The target is the acyl carrier protein of Coprococcus catus.

Target sequence: MTRDQVKDIVFRTFTDVIADDEIEITEDSGIMDDLDMDSIEMQEVFSDLEEEFEVEILDSMLKRMITIGDVIDVMTELQGKAD

Starting binder: SKKYKITPRKIKMFVRYLKVMYENSKFDNDELIRYVEEYIEFLESILKELEESDEDDEETKEIIETIKESMEVLQELLPELKEEQN

In silico complex, binder last:
């Protein structure tokens, strides 16, 4: 998968969970502080990411997931490794 | 519809994320405290529902056990987070 393909899936995952279309979602968006998600929504995002990409996200990878762009980078590396 | 289906895997994944973010110290503790407190309340409500039901299958037992273990982890984490605010 290319980074652009990964980006499309990641953005869809966040937008499917976030019900408020007034929330701006960009690669610079902080997952914990810029998206106004509650804990249940955040749980669903991470669950959906592992399911969509069919991977296990390790603790060292979770530490890197600060922004949506970071998520895209980590998931792209996981997909390149599995290919 | 699987948006609200809770599983041991979902619970464990999110608890891992919260612990990793605490250890990482890159976020405002106020946001992390909010997520931890909200998740504890969510787990408590599910635990109450499951324990009040008469369901005794293995899936339900595993979810209950996971919730109890996860709430212990989060309840130990929460006072540490609040101390760092000072």

All structures and effects below were computed for the binding interface, and none was measured.

The K3R+V20S mutant was predicted to be affinity-neutral, so the starting binder remained the reference. Binder position 3 made no lasting contact with either side chain. Ser20 kept valine's packing against target Leu62 and Lys63 but lost Asp59, while binder Glu23 gained a salt bridge to Lys63, which may have compensated.

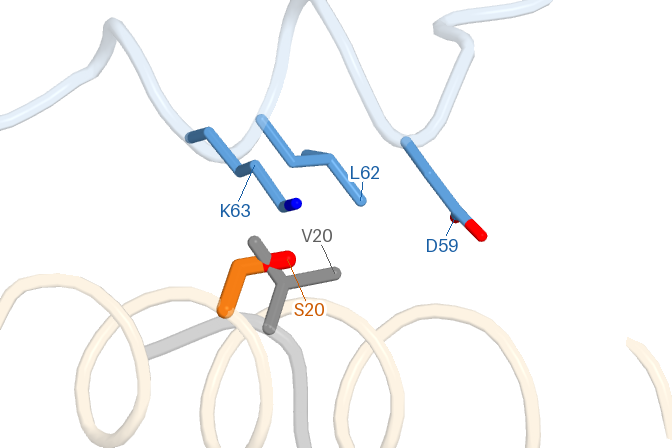
V20S beside target Asp59, Leu62 and Lys63, with the old side chain gray, the new one orange and target residues blue. These views use one predicted model apiece and draw its polar contacts as dashes; the description keeps to bonds found in a majority of the models.

Introducing M13G+R16Y decreased the predicted affinity. In the binder's first helix, Met13 had rested against target Phe46, Glu50, Ile57 and Leu62, and glycine gave all of that up. Tyr16 could hydrogen-bond to target Asp59, but lacked arginine's salt bridge there and its bond to the Ile57 backbone. Either loss could have mattered.

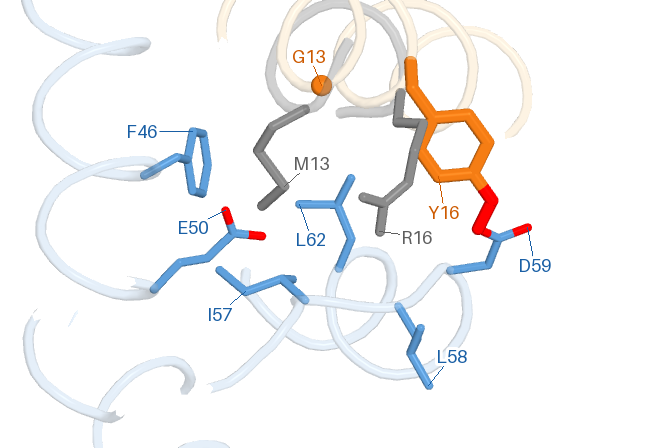
R16Y and M13G with target Phe46, Glu50, Ile57, Leu58, Asp59 and Leu62.

The outcome of F14L+Y17I was a large loss of predicted binding. Leu14 no longer reached target Met42, Ile17 no longer reached target Met32, and neighbouring binder Met13 slipped off Ile57 and Leu62. The smaller aliphatic side chains probably filled this hydrophobic patch less well than the rings had.

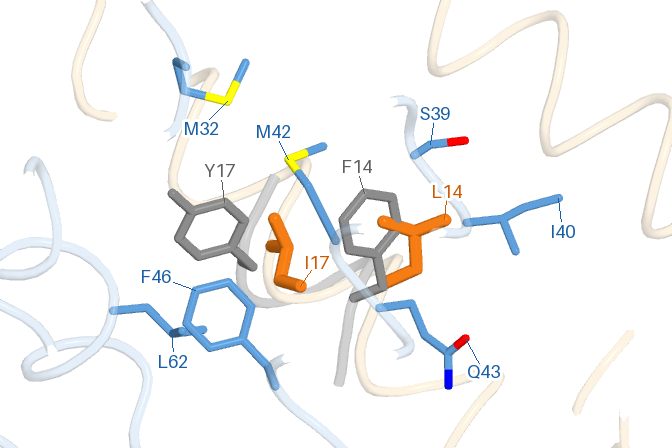
Y17I and F14L with target Met32, Ser39, Ile40, Met42, Gln43, Phe46 and Leu62.

The K5R+F14Y+E31L mutant was computed to be affinity-neutral. Binder position 5 still only grazed the target. Tyr14 preserved the ring's packing and added a hydrogen bond to target Ser39, and binder Leu31 picked up target Met32. Lost packing at binder Met13 and Tyr35 may have offset these additions.

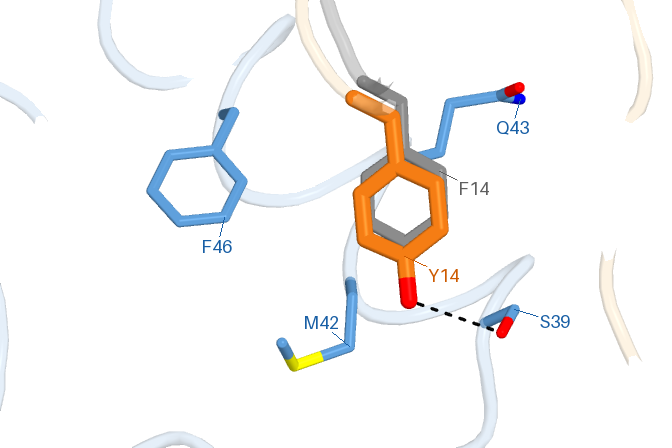
F14Y with target Ser39, Met42, Gln43 and Phe46.

Introducing K10A+M21Q increased the predicted affinity, and this mutant became the reference. Gln21 traded methionine's packing on target Lys63 and Ile66 for hydrogen bonds to the backbone of Leu62 and Lys63, a natural use for an amide. Ala10 surrendered a salt bridge to target Glu44, but binder Lys5 now paired with Asp48 and Glu51. Neither substitution was tested alone.

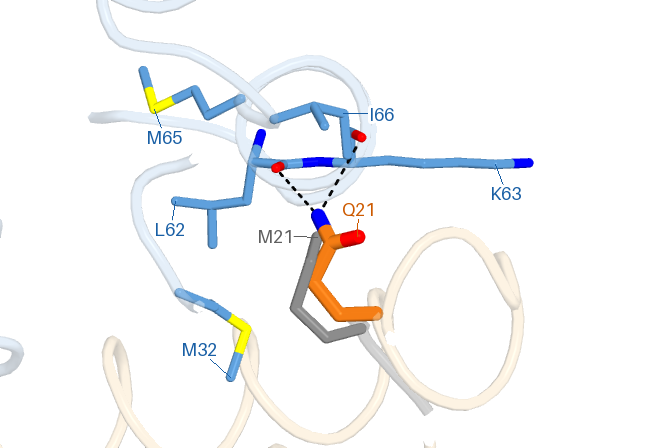
M21Q with target Met32, Leu62, Lys63, Met65 and Ile66.

The outcome of I6R was no real change in predicted binding. This binder loop position only brushed target Gln43 before and after, and the new charge found no acidic partner.

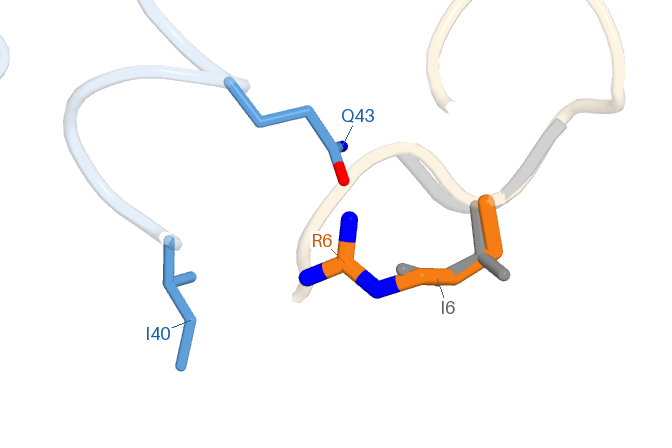
I6R near target Ile40 and Gln43.

Y4L was an affinity-neutral change in the model. Leucine leaned on target Ile40 as tyrosine had, suggesting that this loop contact did not need a ring.

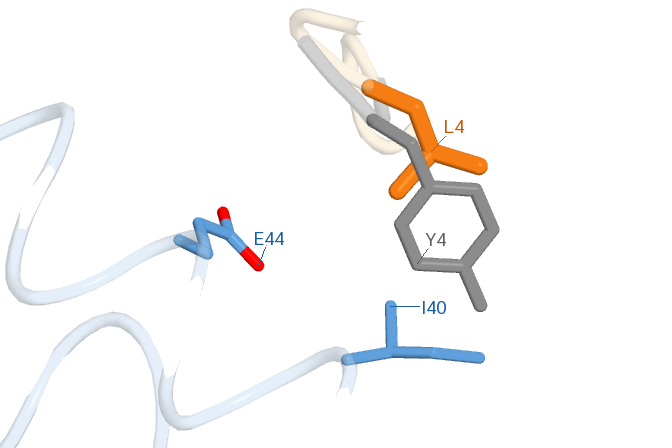
Y4L near target Ile40 and Glu44.

Introducing K5G+F27Q+Y35F left the predicted affinity about the same. Gly5 lost the salt bridges to target Asp48 and Glu51, and Gln27 let go of target Met32, Asp33 and Ile66. In the binder's second helix, Phe35 kept tyrosine's packing but dropped its hydrogen bonds to the target's Met32 and Met37 backbone. The contacts do not explain why so many losses were tolerated.

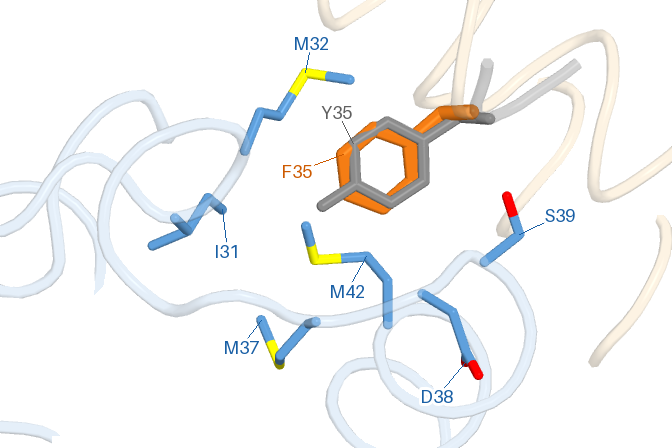
Y35F with target Ile31, Met32, Met37, Asp38, Ser39 and Met42.

The outcome of Y17F+E38D was a loss of predicted binding. Phe17 packed as before but had no hydroxyl for the backbone of target Met65. Binder Asp38, shorter than glutamate, apparently could not reach the backbone of target Ser39 to accept its hydrogen bond. Binder Gln21 also lost its bond to Lys63.

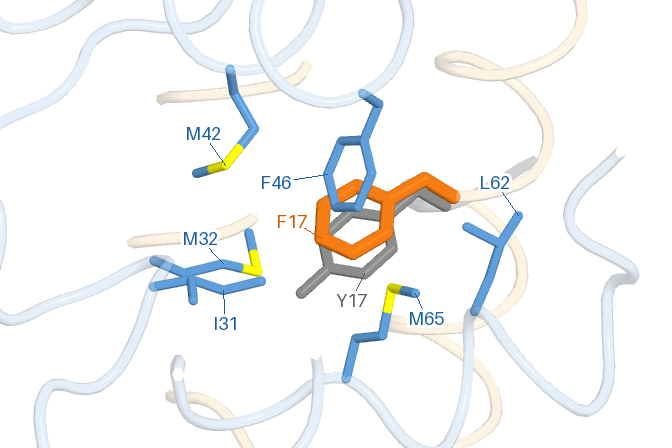
Y17F with target Ile31, Met32, Met42, Phe46, Leu62 and Met65.

The L18N+E38Q mutant was predicted to be strongly affinity-reducing. No reliable binding arrangement emerged, so its contacts could not be read. Binder Leu18 had hardly met the target, and asparagine there may have disturbed the binder's own core, while Gln38 removed the charge facing target Ser39.

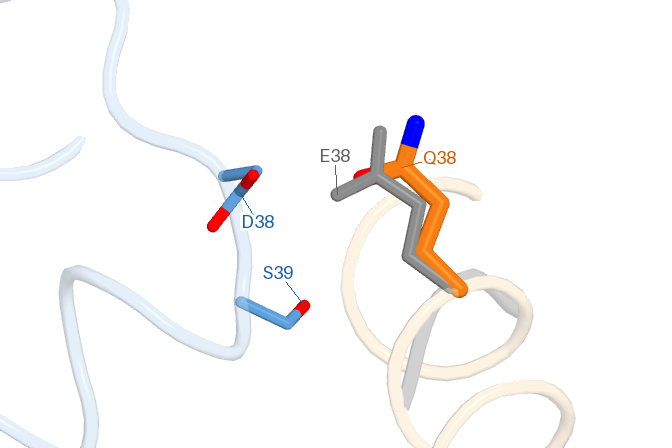
E38Q, overlaid on the reference's pose, near target Asp38 and Ser39.

Introducing K3Q left the predicted affinity essentially unchanged. Binder Lys3 had only skimmed target Glu44 and glutamine made no persistent contact, so little was at stake.

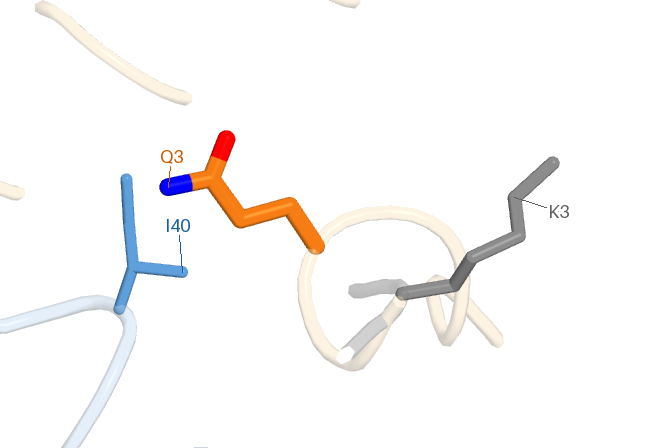
K3Q near target Ile40, with the old binder overlaid on the new pose.

The outcome of M13L was a gain in predicted binding, making it the new reference. Leu13 still packed against target Phe46, Glu50 and Leu62, and actually lost Ile57. The contact pattern does not explain the gain, though leucine's more compact, less flexible side chain may fit this spot better.

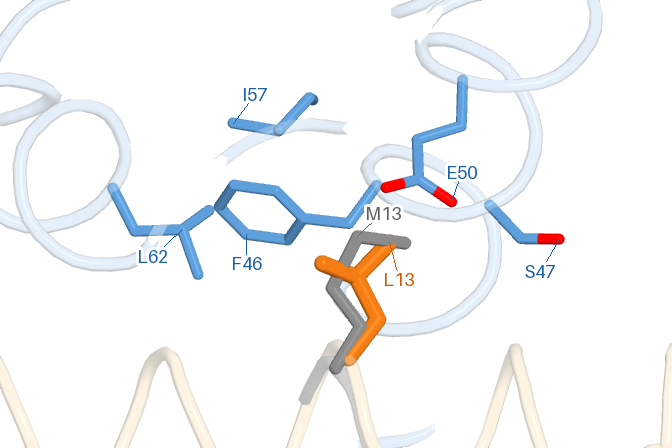
M13L with target Phe46, Ser47, Glu50, Ile57 and Leu62.

The R16Y+L18M+Y39N mutant was strongly affinity-reducing in the model. Tyr16 merely rested on target Asp59, without the salt bridge or the bond to the Ile57 backbone. Binder Asn39 hydrogen-bonded to target Ser39 but abandoned Gln43, and Met18 added packing on target Met32. Both R16Y mutants had fared worse, hinting that Asp59 favors a positive partner.

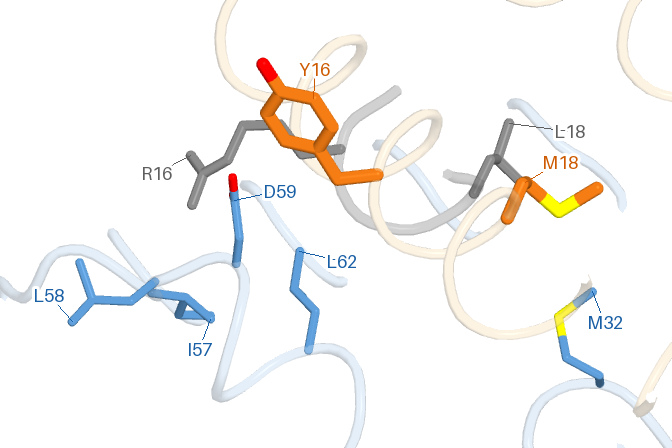
R16Y and L18M with target Met32, Ile57, Leu58, Asp59 and Leu62.

Introducing L32M+Y35R+Y39H sharply decreased the predicted affinity. Arg35 retained the hydrogen bonds to the target's Met32 and Met37 backbone but lost the ring's packing along Met37, Asp38 and Ser39. Binder Met32 and His39 kept their predecessors' partners. Since Phe35 had been tolerated, the ring seemed more valuable than those bonds, although the substitutions were not separated.

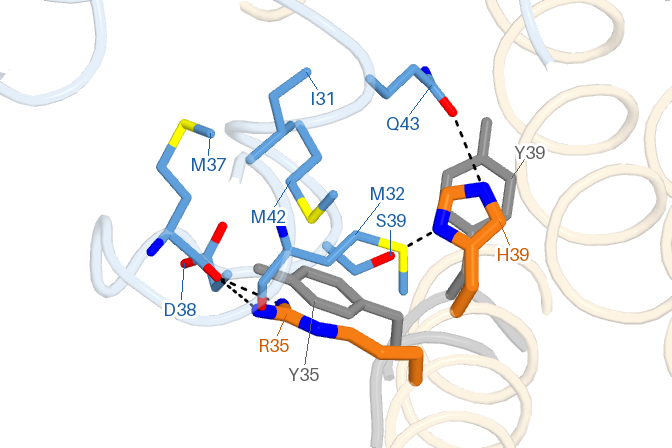
Y35R and Y39H with target Ile31, Met32, Met37, Asp38, Ser39, Met42 and Gln43.

The outcome of L13F+Q21N+L32M was a large loss of predicted binding, and the binder shifted on the target. Phe13 left target Glu50 for Met42 and Gln43, perhaps because it was too bulky for leucine's place. The shorter Asn21 lost the bonds to the target's Leu62 and Lys63 backbone, and binder Met32 came away from the target.

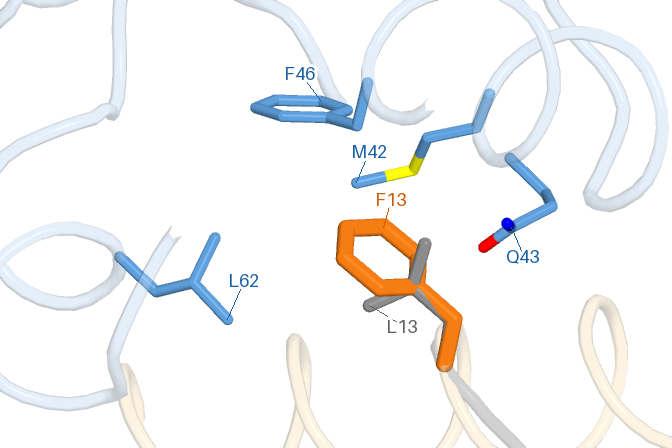
L13F with target Met42, Gln43, Phe46 and Leu62, the old binder overlaid on the new pose.

The Y17F+R34K+Y35F mutant was predicted to be affinity-neutral. Both rings kept their packing while losing their hydroxyl bonds to the target backbone, and Lys34 dropped arginine's bond to target Met37. The hydroxyls thus looked dispensable, which pointed toward E38D as the likelier cause of the Y17F+E38D result.

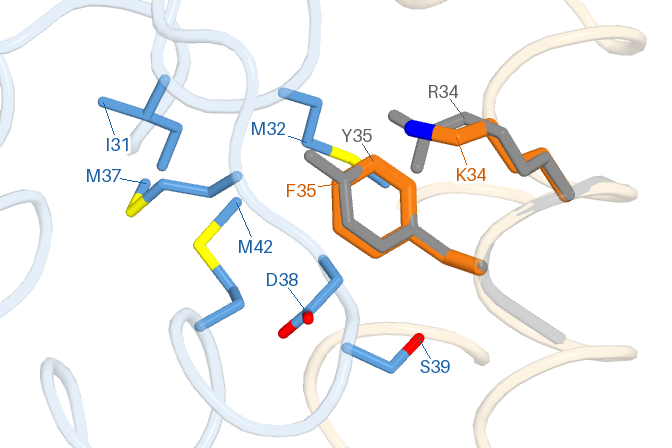
Y35F and R34K with target Ile31, Met32, Met37, Asp38, Ser39 and Met42.

Introducing I6R+D28S+E31I increased the predicted affinity, and this mutant became the reference. Binder Ile31 added packing on target Met32 and removed a negative charge beside target Asp33. Arg6 and Ser28 made no lasting contact, but all three substitutions made the binder less negative, which may suit so acidic a target. I6R alone and a mutant containing E31L had been neutral, so the credit remained uncertain.

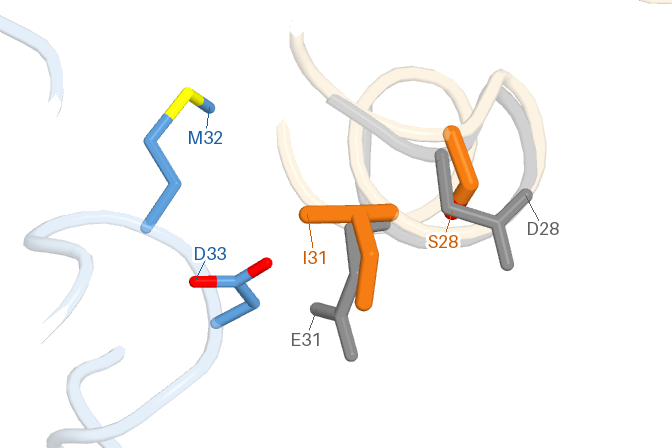
E31I and D28S near target Met32 and Asp33.

The outcome of Y17F+F27A+E38Q was a loss of predicted binding. Phe17 lost target Met42 and the bond to Met65, while Ala27 gave up most of the ring's contact with target Met32, Asp33 and Ile66. Gln38 still hydrogen-bonded to target Ser39. Y17F and F27Q had each appeared in neutral mutants, whereas every mutant replacing binder Glu38 fared worse, so its carboxylate may matter.

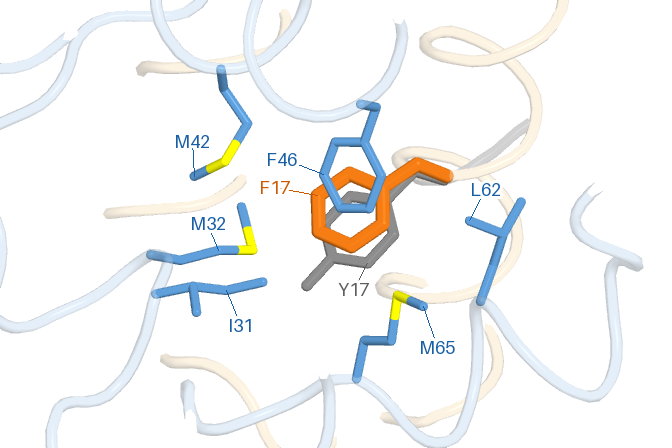
Y17F with target Ile31, Met32, Met42, Phe46, Leu62 and Met65.

The best design carried I6R+K10A+M13L+M21Q+D28S+E31I. It had a confidently modelled interface and was predicted to bind far better than the starting binder.

Final binder: SKKYKRTPRAIKLFVRYLKVQYENSKFSNDILIRYVEEYIEFLESILKELEESDEDDEETKEIIETIKESMEVLQELLPELKEEQN

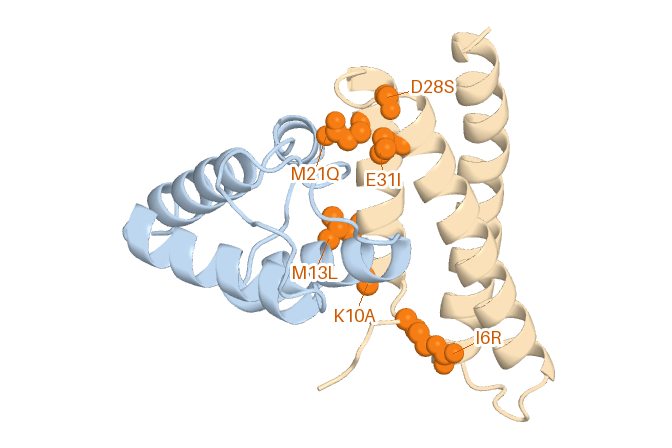
The final complex, with the target pale blue, the binder pale orange and the side chains that differ from the start as orange spheres.

Overall, the predictions favored covering the target's Met32, Met42, Phe46 and Leu62 and the stretch around Ser39 with leucine at binder position 13 and aromatic rings at 14, 17 and 35. Phenylalanine and tyrosine were often interchangeable at those ring positions. Around this core, they favored binder Arg16 against target Asp59, Gln21 against the Leu62 and Lys63 backbone, Glu38 against Ser39, and Tyr39 against Gln43. Binder Ile31 beside target Met32 and Asp33, and a less negative binder generally, may also have helped, while binder positions 3 to 6 were tolerant.

The predictions disfavored glycine or phenylalanine at binder position 13, non-aromatic residues at 14, 17 or 35, shortening Gln21, and replacing Arg16, Leu18, Leu32, Glu38 or Tyr39. These warnings all came from combined substitutions, so each is an inference, and only M13L improved predicted binding when tested alone.